# Fitting a nanobody to UreE

Let's begin with an arginine. It sits in a loop of our target, the urease accessory protein UreE from Lentisphaerota, where it meets both acidic and basic side chains of a nanobody.

The target sequence, possibly one domain of the protein: MLIEKIIDLTEINDNSSSRKKDTVFLEWYELAKKVLRKTSQYGLDVGIKLPLDSRHLRDGDIIFVSDDLILTVSVNLCKCLSIIWNNPFELAKISYETGNRHAPLFISQNNERELLIPYDPIIFDLFKKQFCHVTEVESRLTRPLSSNIAAHSH

The starting nanobody: EVQLVESGGGLVEAGGSLRLSCVASGLTSLIYAMAWFRQVPGQEREFVSHIDWDDGSTYYADSVKGRFTISRDNAKNAMYLQMNELKPDDTAVYYCAATIPFRQIYRYPEDYHFWGQGTQVTVSS

Co-folded model of the target and the binder:
């Protein structure tokens, strides 16, 4: 199966369909890729080849729809650093230190004062010394704290 | 899109009962699971219960087992939470949540894409 676009939800006709629901499992770092080959939960061979101008895949994206099948993307659980900040000063320091090390930073739905980073033992050791609430957790990295990159190019 | 609307929150005395409702609308055939979470301001979102939309399997947090019952009405695209033997510690904003993709585990807030606005439950002593 070849997938060349992400399905817009406005294209889906919800007529009480009895479609089978299948899933492609991705790692968080695979969401930025335009070319992927995966085996779905039910064993489909799935080739993904997105146009260069397409947006990145996101957790929960629908990549195929027919009368009898819907295929979605699920981002796997992974080991993360959880950093809980107590005041805006601490939030600013975490964001700066994370950016200075070129680590990706994510927001959490678990706690409004929680930031997530992919697990890195060097960052873990460093951050435990600087911040009060740094723990190892399991989570899905689905909401990057990415700003509009174009803003700093001009 | 999937939209979720909670109702049934309110004030109740300890030992009392409440029934929360969540009505889903929009692309509801896409939903794989629905859940209840609760949150006290400044704290993390706590998993309460979920129901698998395909096989009807239910799961409960240990803190609510035996007191709370999650259920579904397929005809209404509605999920319910019957809360019995309420305690002051159950005081929180209760959120309905839904997700489209299959997951091996449905207990993390990050598992869910769609969220309601929340309904306040207050248990007085």

That arginine is target R140. The binder's CDR3 covers it and nearby strands, while CDR1 and CDR2 meet target K21. All structures and binding effects here are computed, not measured. We compare each candidate with the baseline, the best design so far.

## 1. L30P

L30P is predicted to destabilize the complex severely. In CDR1, leucine rests against target I70; with proline, the binder has no reliable placement. Proline may distort the loop while also giving up hydrophobic reach.

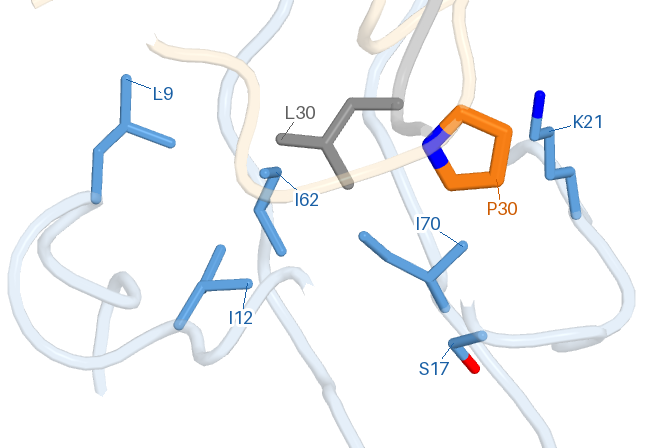
L30P overlaid on the baseline pose near target I12 and I70, with the old side chain gray, the new orange and target residues blue. Dashes in these pictures mark polar contacts in a single prediction; the text goes by what most predictions agree on, which may be fewer bonds.

## 2. F102P

Predicted affinity following F102P turns out higher. This CDR3 phenylalanine touches target F25 and Q41, with backbone hydrogen bonds to target T23 and S74. Proline instead lies along target K21, D22 and T23, and its compact ring may hold the loop in a shape that suits this strand. We carry F102P forward.

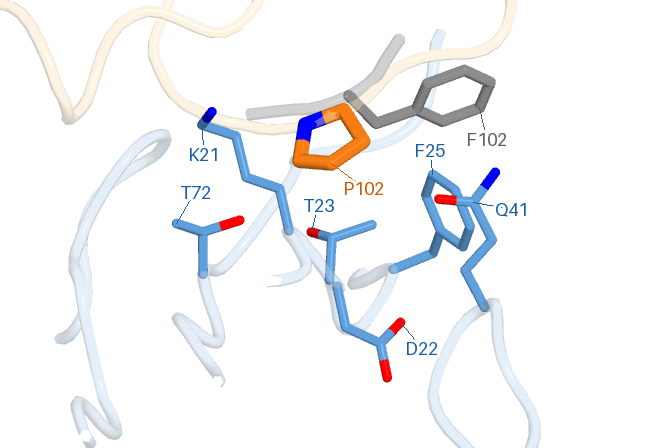
F102P beside target K21, D22, T23 and F25.

## 3. I100S

For I100S, the prediction is a large setback. The CDR3 isoleucine only grazes target G60 and T72, yet serine leaves the binding arrangement uncertain. Such light contacts don't explain the loss; perhaps isoleucine supports the loop itself.

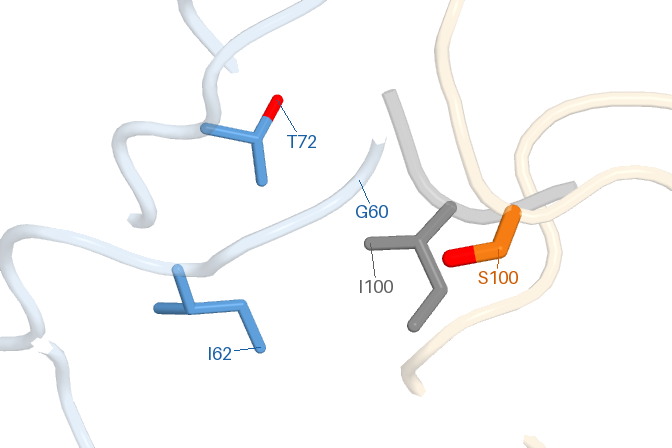
I100S near target G60, I62 and T72.

## 4. Y32N and I105T

Together, Y32N and I105T stabilize the modelled complex. In CDR1, asparagine gives up most of tyrosine's contact with target K21. In CDR3, threonine settles against target L77, where isoleucine has a backbone hydrogen bond to target R140.

Nearby, binder P102 gains a backbone hydrogen bond to target S74, and binder Q104 reaches target F25. Smaller side chains may let the loops seat better, though we can't credit either mutation alone. Both join the baseline.

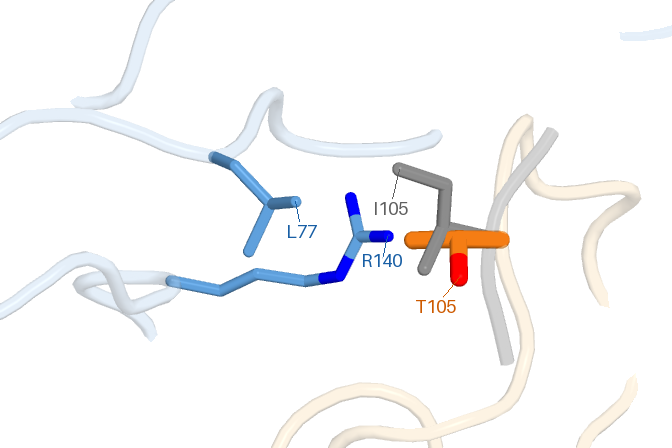
I105T beside target L77 and R140.

## 5. L30R and D111Q

With L30R and D111Q, expected affinity falls sharply, and no dependable pose emerges. Arginine puts a charge where leucine touches target I12 and I70, while glutamine removes the CDR3 charge that pairs with target R140. Either could be responsible.

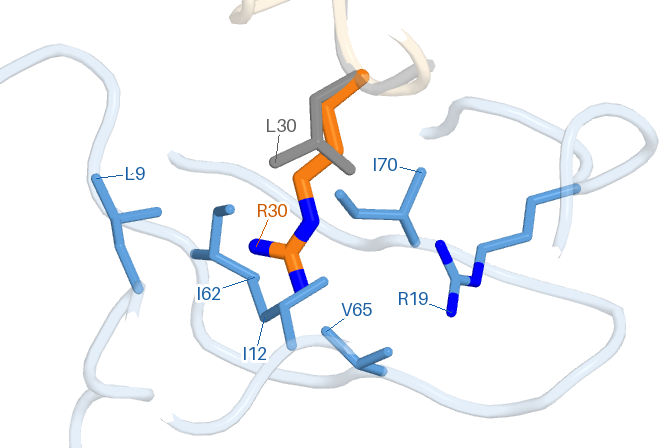
L30R overlaid on the baseline pose near target I12, R19 and I70.

## 6. S29G and I31D

Our summary for S29G with I31D is a large predicted setback. In the baseline's CDR1, serine hydrogen-bonds to target D14 and the isoleucine backbone to target K21. The candidate can't be placed with confidence. Glycine may loosen the loop, or aspartate may disturb it; we can't separate the two.

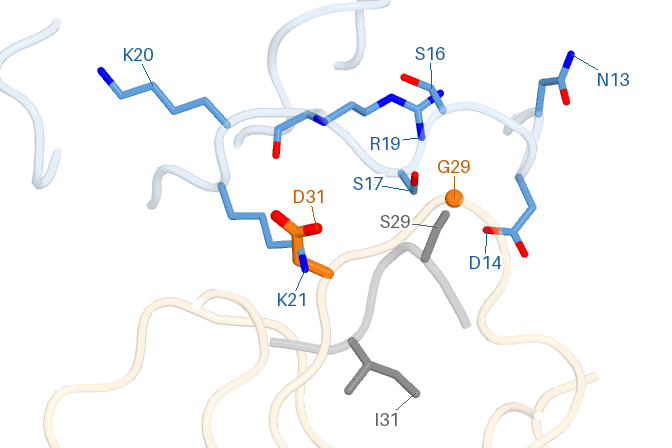
S29G and I31D overlaid on the baseline pose near target D14 and K21.

## 7. E110W

E110W leaves the complex's computed stability about unchanged. The CDR3 glutamate hydrogen-bonds to target S108 and the backbone of target Q109. Tryptophan instead spreads over target N110, E138, S139 and R140, while binder R45 and Y108 lose hydrogen bonds. Added packing seems to offset lost polar contacts, and the baseline stays.

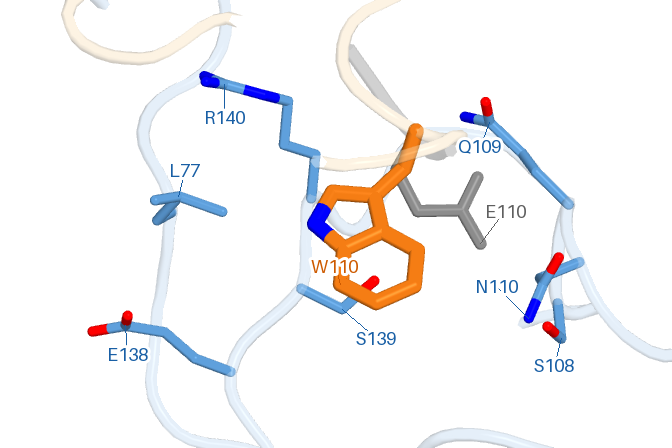
E110W among target Q109, N110, E138 and R140.

## 8. L30T

Predicted affinity following L30T is much the same. Threonine keeps leucine's contact with target I12 and trades target I70 for I62. Its methyl group apparently serves this hydrophobic patch well enough, but with no gain we keep leucine.

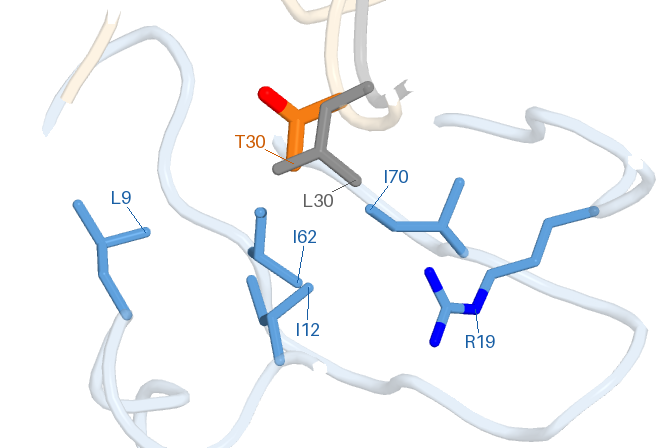
L30T beside target I12, I62 and I70.

## 9. I31Y

I31Y comes out as a neutral change in the predictions, and isn't adopted. Both residues hydrogen-bond to target K21 through their backbone, which may be why this swap matters little.

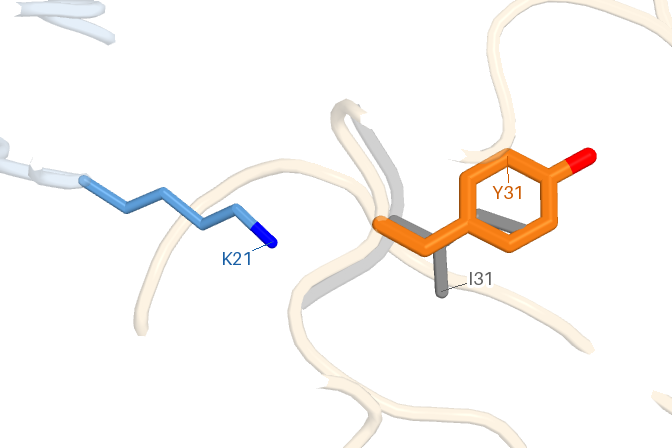
I31Y beside target K21.

## 10. I31Y and I100Y

Combining I31Y with I100Y strongly destabilizes the predicted complex. Binder Y31 keeps the backbone bond to target K21, and binder Y100 reaches target I62. However, binder R45, P102 and P109 lose contacts with target N110, K21 and Q109, respectively. Since I31Y alone is neutral, suspicion falls on I100Y, whose ring may shift the binder's seating.

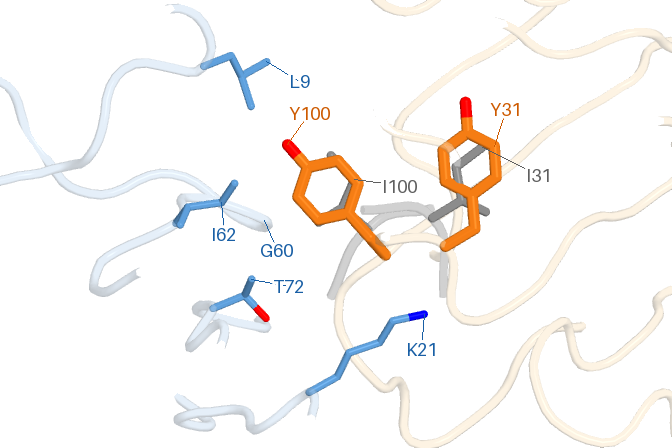
I31Y and I100Y near target K21, I62 and T72.

## 11. D54L

Modelled affinity after D54L turns out lower. This CDR2 aspartate forms a salt bridge with target K21, whereas leucine finds no lasting contact. The likely cost is the charge pair, which a hydrocarbon side chain cannot replace.

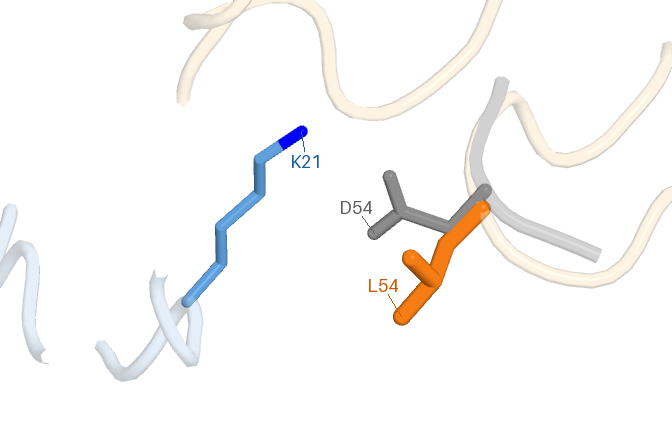
D54L beside target K21.

## 12. E110S

For E110S, the prediction is an improvement. Glutamate's hydrogen bonds to target S108 and Q109 give way to serine's bonds with target S139 and the backbone of target R140. Binder Y108 also gains packing against target E138. A short side chain may let CDR3 fit this surface more closely. E110S enters the baseline.

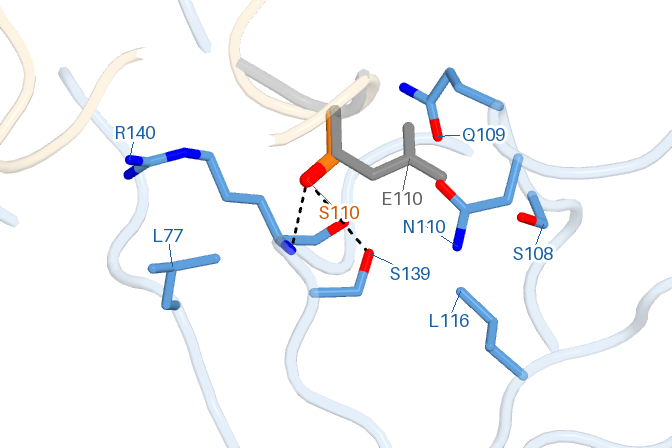
E110S among target S108, Q109, S139 and R140.

## 13. H113N

H113N leaves the modelled complex about as stable as before. Histidine, late in CDR3, both touches and hydrogen-bonds to target D59. Asparagine keeps the hydrogen bond, suggesting that the ring is dispensable. The baseline retains histidine.

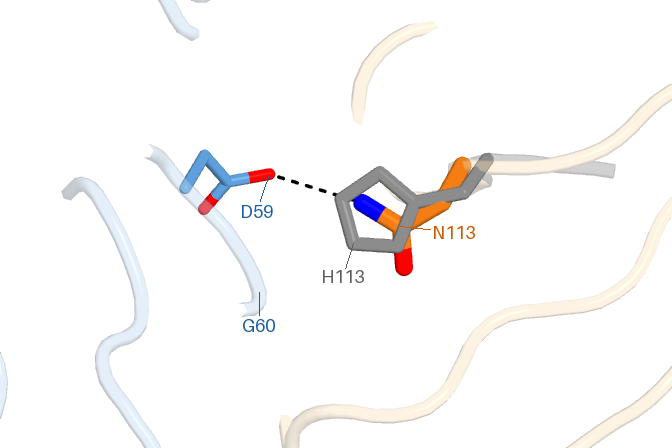
H113N beside target D59 and G60.

## 14. P101S

Expected affinity following P101S is essentially unchanged. The CDR3 proline lies against target G60 and S74; serine instead hydrogen-bonds to target T72 and the backbone of target V73. CDR1 contacts shift as well. It looks like an even exchange of packing for polar bonds, and proline stays.

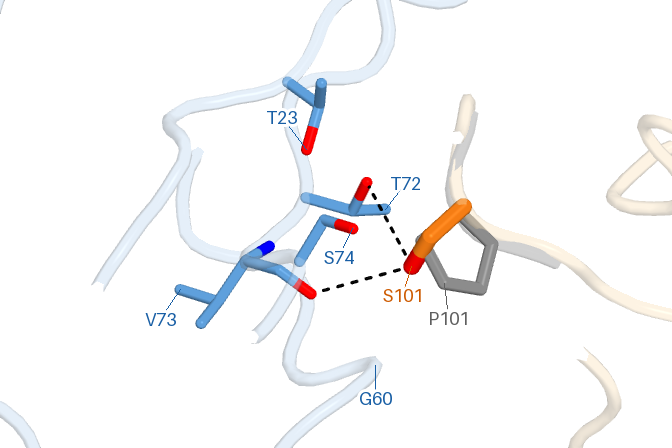
P101S near target G60, T72, V73 and S74.

## 15. S110A

Our summary for S110A is a neutral predicted change. Alanine loses serine's hydrogen bonds but still touches target R140. So serine's advantage over glutamate probably owes more to small size, or to losing the charge, than to its hydroxyl. We keep serine.

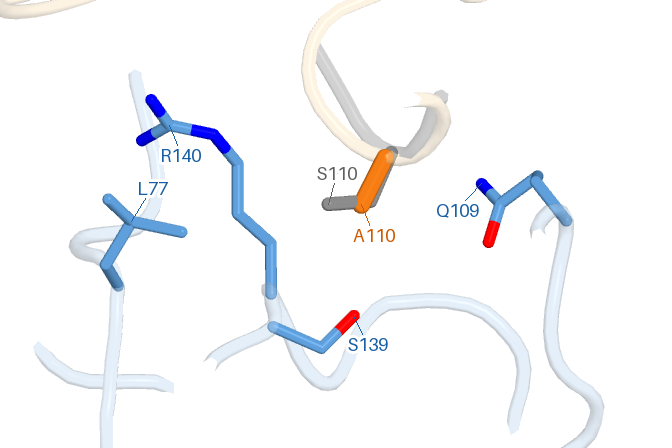
S110A beside target S139 and R140.

## 16. R103Y

R103Y is predicted to destabilize the complex greatly. This CDR3 arginine forms a salt bridge with target D59 and a hydrogen bond with target S74, despite lying near the positive target R140. Tyrosine hydrogen-bonds to that aspartate and touches both other residues, but carries no charge. The salt bridge seems worth more than relief from repulsion.

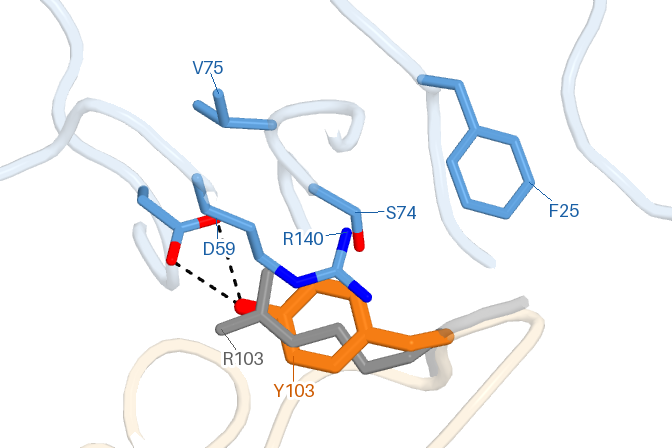
R103Y among target D59, S74 and R140.

## 17. R103D

Computed affinity following R103D turns out far lower, with no trustworthy pose. We might expect aspartate to suit target R140, but it also replaces the partner of target D59 with a shorter, like-charged side chain. Again, the original charge pair appears to matter more.

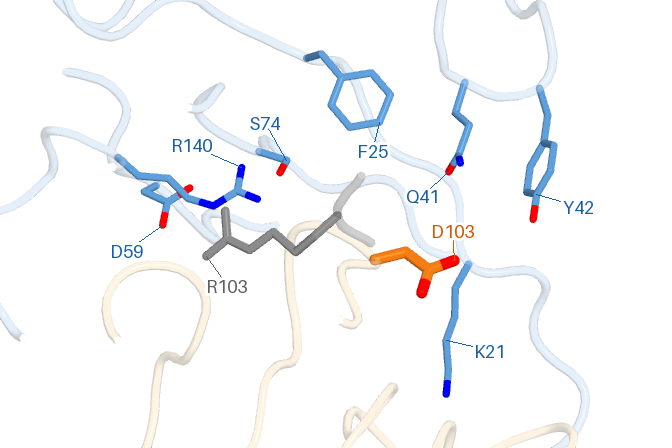
R103D overlaid on the baseline pose near target D59, S74 and R140.

## 18. P101D and P102W

P101D with P102W is a large predicted setback. Aspartate gains hydrogen bonds to target G60 and T72 but brings negative charge close to target D59. Tryptophan contacts target F25 and Q41 in place of proline's K21 and T23, and binder D54 loses its salt bridge. Repulsion, bulk and the loss of both prolines could each contribute.

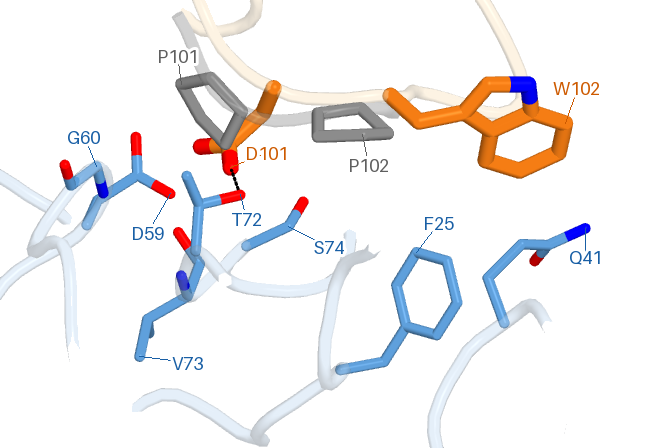
P101D and P102W near target F25, Q41, D59 and T72.

## What the target asks of a binder

The best design carries Y32N, F102P, I105T and E110S. It is predicted to bind far better than the start, with a confidently modelled interface.

Its sequence: EVQLVESGGGLVEAGGSLRLSCVASGLTSLINAMAWFRQVPGQEREFVSHIDWDDGSTYYADSVKGRFTISRDNAKNAMYLQMNELKPDDTAVYYCAATIPPRQTYRYPSDYHFWGQGTQVTVSS

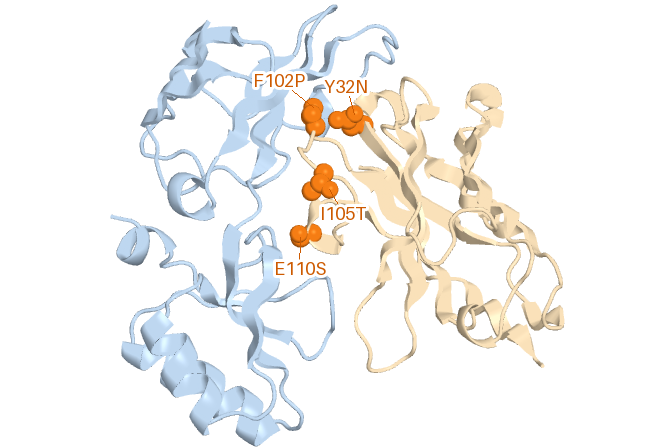
The whole final complex, with the target pale blue, the binder pale orange and the side chains changed from the start as orange spheres.

The predictions favor keeping the charge pairs: binder R103 with target D59, and binder D54 with target K21. Binder D111 pairs with target R140, though it is never changed alone.

In the binder's CDR3, they favor proline over phenylalanine at 102, a small uncharged residue at 110, and isoleucine at 100. Position 101 accepts proline or serine, and 113 accepts histidine or asparagine as a hydrogen-bond partner. Binder N32 and T105 are favored as a pair. In CDR1, leucine or threonine at 30 suits the target's isoleucine patch.

They argue against proline at binder position 30, serine and probably tyrosine at 100, and giving up the charge at 54 or 103. Arginine at 30, aspartate at 31 or 101, and tryptophan at 102 remain suspect, but we see them only in combinations.